Redesigning a minibinder against an ESAT-6-like protein

The target, an ESAT-6-like protein from Mycolicibacterium: MAADEVRVNAHEAFNTAHVVANHAQELHEELQRLTQEWANLSHGWQGVAASAYTQSWEEWQEGARKIVDVLSDEAEKLARAAAMYDETDSSSAHALNELDL

The starting binder, 74 residues long: SSKLKELLEEALSARDDAEEMLEELYEIIDDMDDSGEEGYSLLSESARRFLDAPAESFSELFEAREELAEEADD

Predicted starting complex, target first:
């Protein structure tokens, strides 16, 4: 029962990681659309207010890119952790076989 | 299994980092809204809505990791 529960949780973690990785890809594409919207809105806008807002927007845009990258990285780490947990379970079974009872 | 424990410890640190990063990004949007440029309020609203998805996805990831960590800690 405990081994079966662990296997179910590892499969669920793999599924979560896959779903989130797909979401991160979609978010990269949506961020590109927001960047284009910014370019369209800011076209020809000049002056002190424009410079200040542009600076904040560019800071936000870079941070948004980083957080989506972190999301992708964390999804990969979750998938890897799930795989290692399943491998640990297999290593325990292997150790029992080495006793050759 | 020390490798698995290392990965799980990294995940706990990453949760704190992700929450700080999201907080900073929401604060930048608030600053842009406070700048008072009416034509850009729709962009600021879109940027805020954009952040809701990664915030939710991080919650899902960290919940899944907590469940794995509990199973590994037995």
């Amino acid at each position: 029962m405990a081994a079966d529960e662990v296997r179910v949780n590892a499969h669920e973690a793999f599924n979560t990681a896959h779903v989130v990785a797909n979401h991160a890809q979609e978010l990269h594409e949506e961020l590109q659309r927001l960047t284009q919207e910014w370019a369209n809105l800011s076209h020809g806008w000049q002056g002190v207010a424009a410079s200040a807002y542009t600076q904040s927007w560019e800071e936000w845009q870079e941070g948004a890119r980083k957080i989506v990258d972190v999301l992708s990285d964390e999804a990969e780490k979750l998938a890897r952790a799930a795989a290692m947990y399943d491998e640990t379970d297999s290593s325990s079974a292997h150790a029992l076989n080495e006793l050759d009872l | 299994s020390s490798k698995l424990k290392e990965l799980l410890e990294e995940a706990l640190s990453a949760r704190d980092d992700a929450e700080e990063m999201l907080e900073e990004l929401y604060e930048i949007i608030d600053d842009m809204d406070d700048s008072g440029e009416e034509g850009y309020s729709l962009l600021s609203e879109s940027a805020r809505r954009f952040l809701d998805a990664p915030a939710e996805s991080f919650s899902e990831l960290f919940e899944a990791r907590e469940e794995l960590a509990e199973e590994a800690d037995d």

The site is a long, mostly helical surface. The target's Trp38, Trp45, Tyr53, Trp57 and Trp60 gather toward one end, while Ile67, Leu71, Leu78 and Tyr85 continue toward the other, among charged residues such as Glu74 and Lys77. The binder lays two helices, joined by a loop, along this surface. All structures and binding outcomes here are computed, not measured. Each mutant is built from, and compared with, the best design so far, called the working design.

1. Problem: The binder's Ala47, in the second helix, rests against the target's Trp60. What does A47D do? Solution: The mutant ranks far lower and cannot be placed reliably on the target. A likely reason is that aspartate must shed water to sit against the ring, with little to compensate its charge.

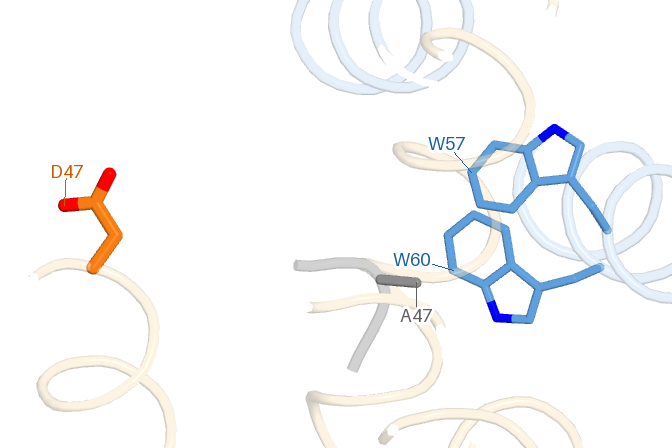
A47D overlaid on the earlier pose, with the old side chain gray, the new one orange and the target's Trp57 and Trp60 blue. The close-ups each come from a single predicted structure, whose polar contacts are dashed; the text counts only contacts that most of the models share.

2. Problem: The binder's Ala18, in the first helix, grazes the target's Ile67, while Leu61, in the second, meets the target's Val20, Glu74, Ala75 and Leu78. How does A18S/L61Q fare? Solution: It is predicted to destabilize the complex greatly, and no dependable arrangement emerges. Polar glutamine may suit leucine's mostly oily niche poorly, though the two changes are not separated.

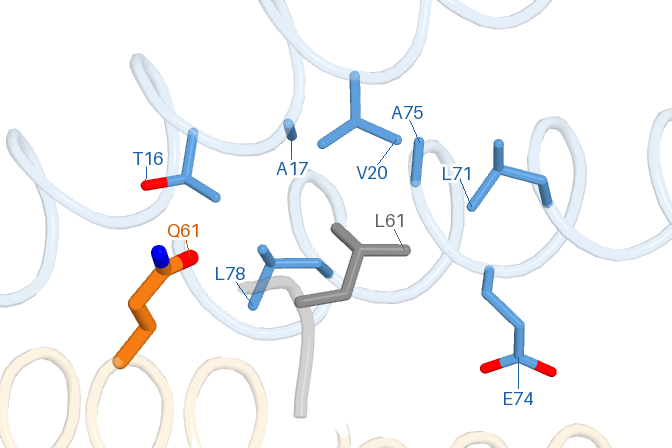
L61Q overlaid on the earlier pose, near the target's Val20, Glu74, Ala75 and Leu78.

3. Problem: The binder's Met32, late in the first helix, lies against the target's Tyr53, Ser56 and Trp57, and its Ala47 against the target's Trp60. What follows from M32E/A47Y? Solution: The pair ranks far lower, with its placement uncertain. Charge among the aromatic rings, crowding by tyrosine, or both could be responsible.

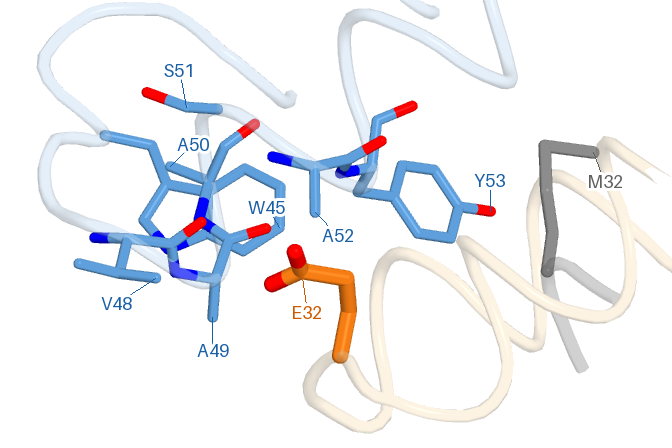
M32E overlaid on the earlier pose, with the target's Trp45, Ala49 and Tyr53.

4. Problem: In the binder's first helix, Leu22 touches the target's Ile67, and Leu25 the target's Trp60, Gly63 and Ile67. What happens with L22N/L25V? Solution: This mutant ranks much lower. Asn22 only brushes the target's Trp60, Val25 meets the target's Ser56 and Trp60, and the binder's Met21 also leaves the target's Ile67. The helix seems to shift as it loses hydrophobic bulk.

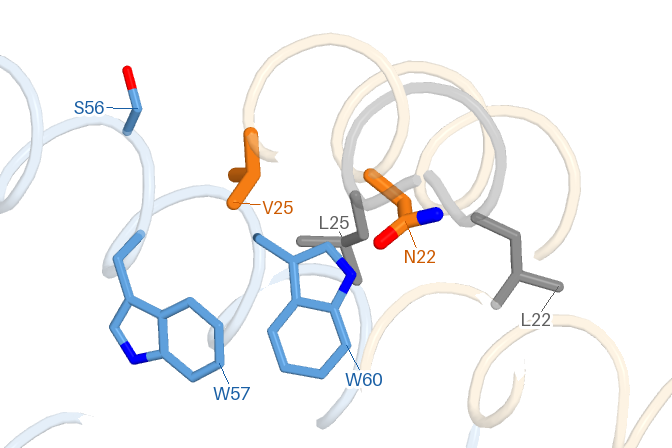
L22N/L25V with the target's Ser56, Trp57 and Trp60, the old binder overlaid on the new pose.

5. Problem: The binder's Glu10, in the first helix, has no lasting contact with the target. Does E10D matter? Solution: The ranking is essentially unchanged, so Glu10 stays. Aspartate just reaches the target's Lys77, and keeping the same charge at the interface's edge probably alters little.

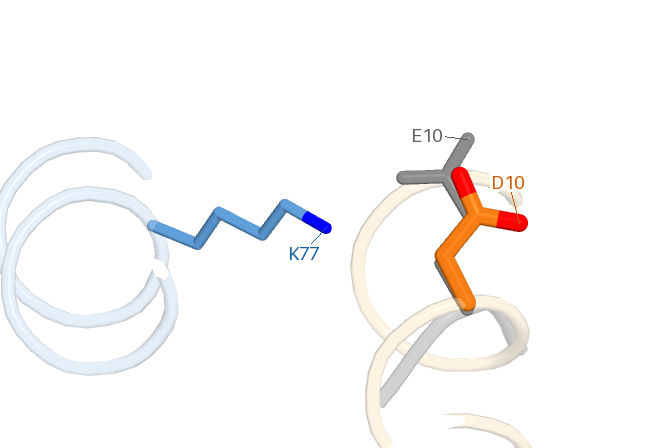
E10D beside the target's Lys77.

6. Problem: The binder's loop residue Tyr40 nestles among the target's Trp38, Leu41, Trp45 and Tyr53, hydrogen bonding to the target backbone at Leu41 and Ser42. The binder's Leu61 fills the niche by the target's Val20 and Leu78. What about Y40K/L61Y? Solution: Strong destabilization is predicted, without a trustworthy pose. Lysine may fit the aromatic cluster poorly, or tyrosine may overfill the niche.

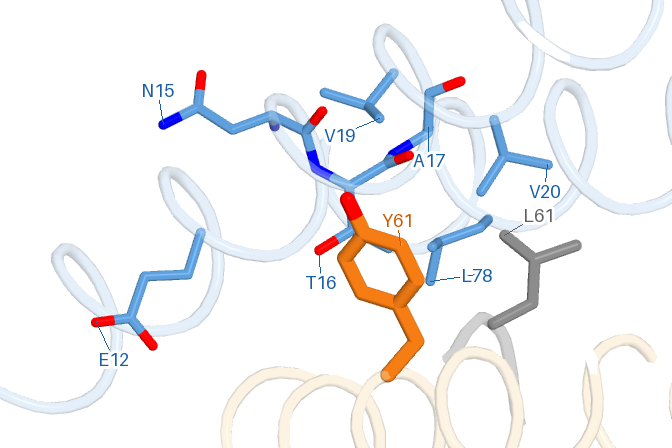
L61Y overlaid on the earlier pose, near the target's Thr16, Val20 and Leu78.

7. Problem: The binder's Glu60, in the second helix, skims the target's Thr16 and Val20. How does E60M compare? Solution: It ranks about level and is not kept. Methionine settles against the target's Thr16, but this contact may be too peripheral to count.

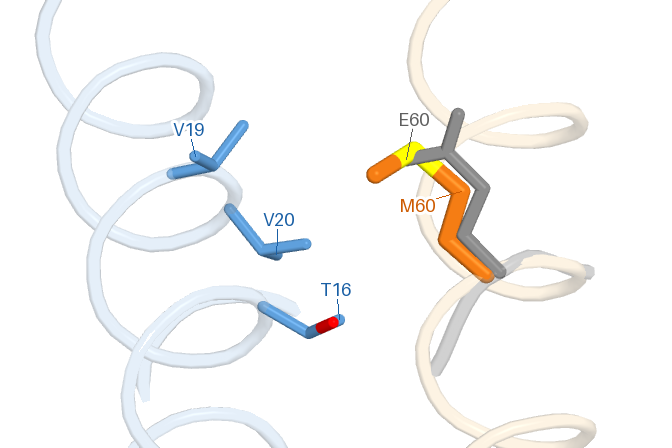
E60M with the target's Thr16, Val19 and Val20.

8. Problem: The binder's Phe58, in the second helix, covers the target's Ile67, Val70 and Leu71. What does F58H bring? Solution: The mutant ranks lower. Histidine gives up that packing and hydrogen bonds to the target's Glu74, which apparently does not repay the lost hydrophobic contact.

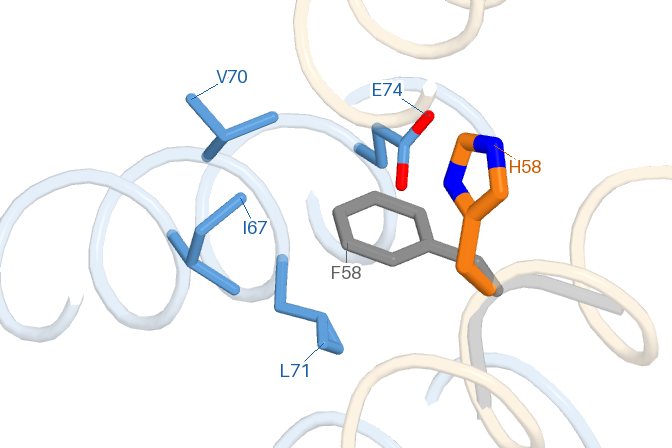
F58H with the target's Ile67, Val70, Leu71 and Glu74.

9. Problem: The binder's Leu51, a turn beyond Ala47, leans on the target's Trp60. What is the effect of L51F? Solution: It is predicted to destabilize the complex severely, leaving the binder's position unresolved. Both side chains are hydrophobic, so the ring's size or rigid shape is the likely difficulty.

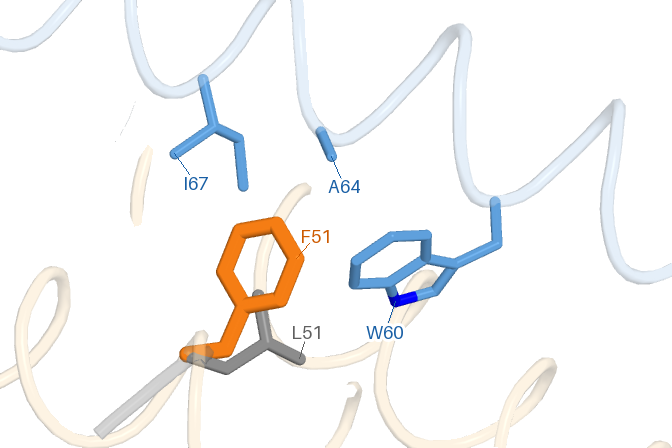
L51F with the target's Trp60, Ala64 and Ile67.

10. Problem: The binder's Glu67, late in the second helix, sits near the target's similarly charged Glu12. Where does E67L rank? Solution: About where the working design does, and it is set aside. Leucine removes the charge pairing and lightly touches the target's Asn9. Water may already screen the repulsion.

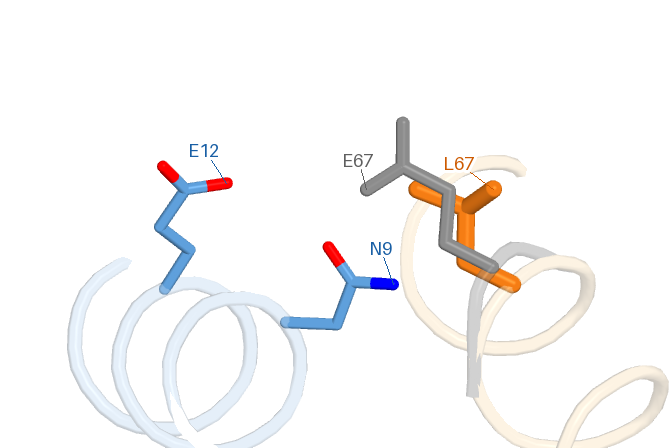
E67L with the target's Asn9 and Glu12.

11. Problem: The binder's Tyr40 supplies both ring packing and hydrogen bonds around the target's Leu41 and Trp45. What does Y40V do? Solution: The ranking holds roughly steady, and tyrosine stays. Valine retains contact with the target's Trp45 and Tyr53, and the binder's Ser35 gains a hydrogen bond to the latter, perhaps offsetting the losses.

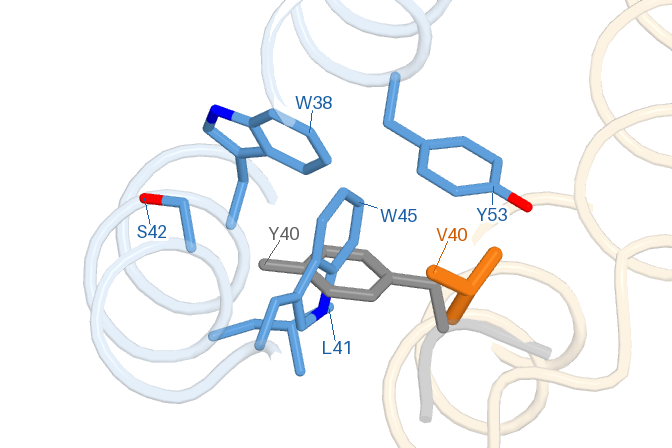
Y40V with the target's Trp38, Leu41, Ser42, Trp45 and Tyr53.

12. Problem: Near the binder's N terminus, Lys3 lies against the target's Met84. Does K3R make a difference? Solution: Hardly any is predicted, so the change is dropped. Arginine makes only glancing contact with that methionine, suggesting the original contact contributes little.

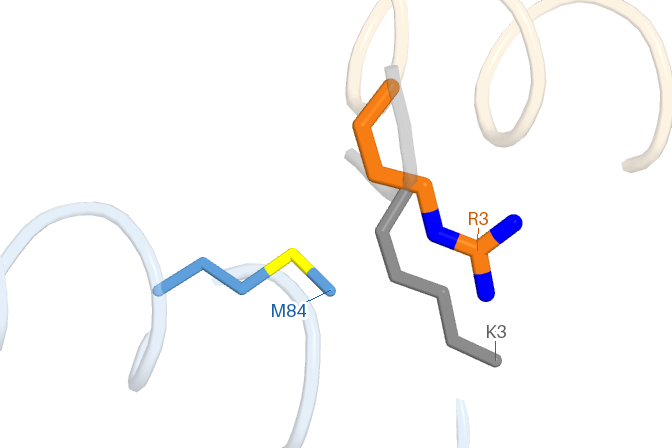
K3R beside the target's Met84.

13. Problem: In the binder's first helix, Ala18 grazes the target's Ile67 and Asp33 has no consistent target partner. How does A18N/D33L fare? Solution: It ranks higher and becomes the working design. Asn18 only brushes the target's Ile67, Val70 and Glu74, and Leu33 still lacks a partner, so their own contacts do not explain the gain. Elsewhere some contacts fade, while the binder's Tyr40, Leu43 and Ala47 gain packing with the target's Ser42, Leu34 and Trp57, respectively. Neither change can be credited alone.

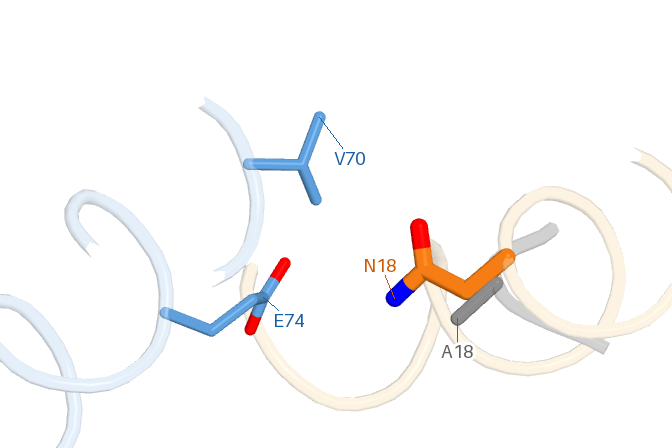
A18N with the target's Val70 and Glu74.

14. Problem: The binder's Leu8, in the first helix, just reaches the target's Ala81. Its Leu43, early in the second, sits among the target's Leu34, Glu37, Trp38, Leu41 and Trp57. What comes of L8I/L43T? Solution: The mutant ranks far lower. Ile8 keeps its faint contact, but Thr43 retains only the two tryptophans. That points to the smaller, more polar threonine, although it is not tested alone.

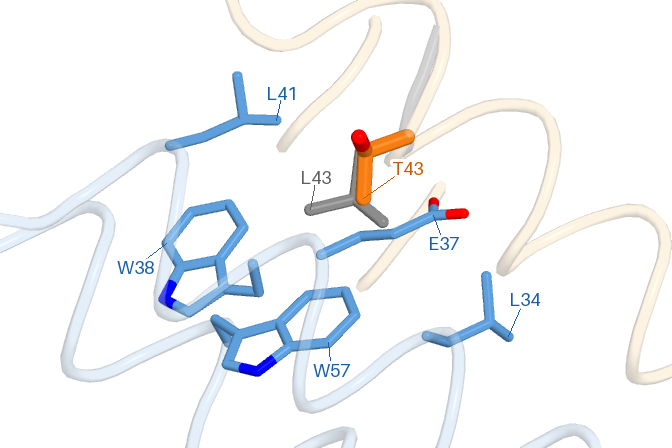
L43T with the target's Leu34, Glu37, Trp38, Leu41 and Trp57.

15. Problem: The binder's Arg65, in the second helix, forms a salt bridge with the target's Glu74 in the starting design, but now only rests on the target's Leu78. What does R65L do? Solution: It is predicted to stabilize the complex and is carried forward. Leucine keeps the Leu78 contact, the binder's Ala64 joins it, and the binder's Ser57 gains a hydrogen bond to the target's His23. A nonpolar side chain plausibly suits this spot better than a charge without a target partner.

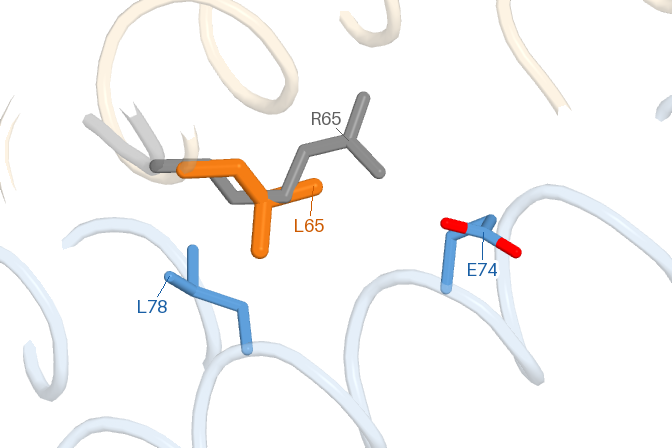
R65L with the target's Glu74 and Leu78.

16. Problem: The binder's Leu7, in the first helix, now contacts the target's Lys77, Arg80 and Ala81, while its Tyr40 holds its original packing and hydrogen bonds. How does L7S/Y40F compare? Solution: It ranks about the same and is not adopted. Ser7 meets the target's Met84 instead. Phe40 keeps the ring packing without the hydrogen bonds, suggesting that the hydroxyl is dispensable.

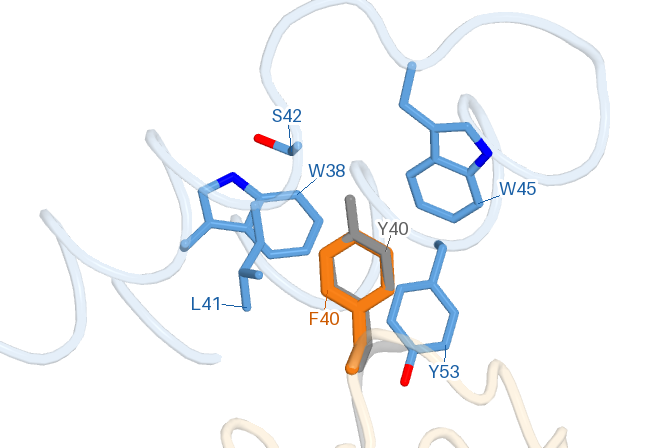
Y40F with the target's Trp38, Leu41, Ser42, Trp45 and Tyr53.

The best design overall carries A18N/D33L/R65L. It ranks far higher than the starting binder, and its interface is predicted with confidence.

Its sequence: SSKLKELLEEALSARDDNEEMLEELYEIIDDMLDSGEEGYSLLSESARRFLDAPAESFSELFEALEELAEEADD

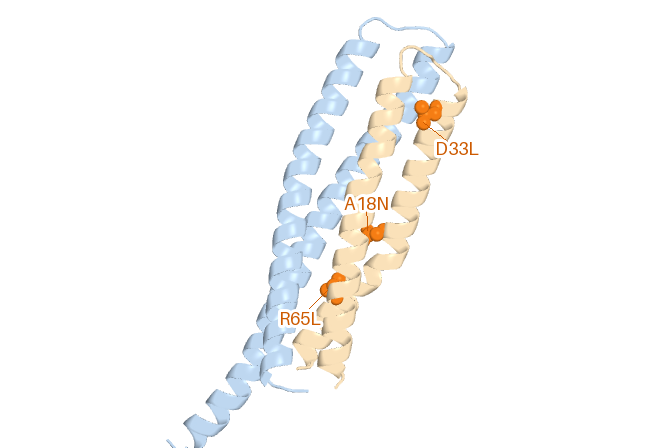
The final complex, with the target pale blue, the binder pale orange and the changed side chains as orange spheres.

The predictions favor a closely fitted hydrophobic face along both binder helices. The clearest evidence comes from single changes: alanine over aspartate at binder position 47 and leucine over phenylalanine at 51, both against the target's Trp60; phenylalanine over histidine at 58, across the target's Ile67, Val70 and Leu71; and leucine over arginine at 65, by the target's Leu78. Paired changes suggest, less firmly, keeping the binder's Leu22, Leu25, Met32, Leu43 and Leu61, and adopting Asn18 with Leu33.

Binder position 40 tolerates tyrosine, valine or phenylalanine, and the changes tried at peripheral positions 3, 10, 60 and 67 make little difference. What the predictions disfavor is charge or extra bulk beside the target's Trp60, and trading hydrophobic packing in the middle of the interface for a polar side chain, even one that makes a hydrogen bond.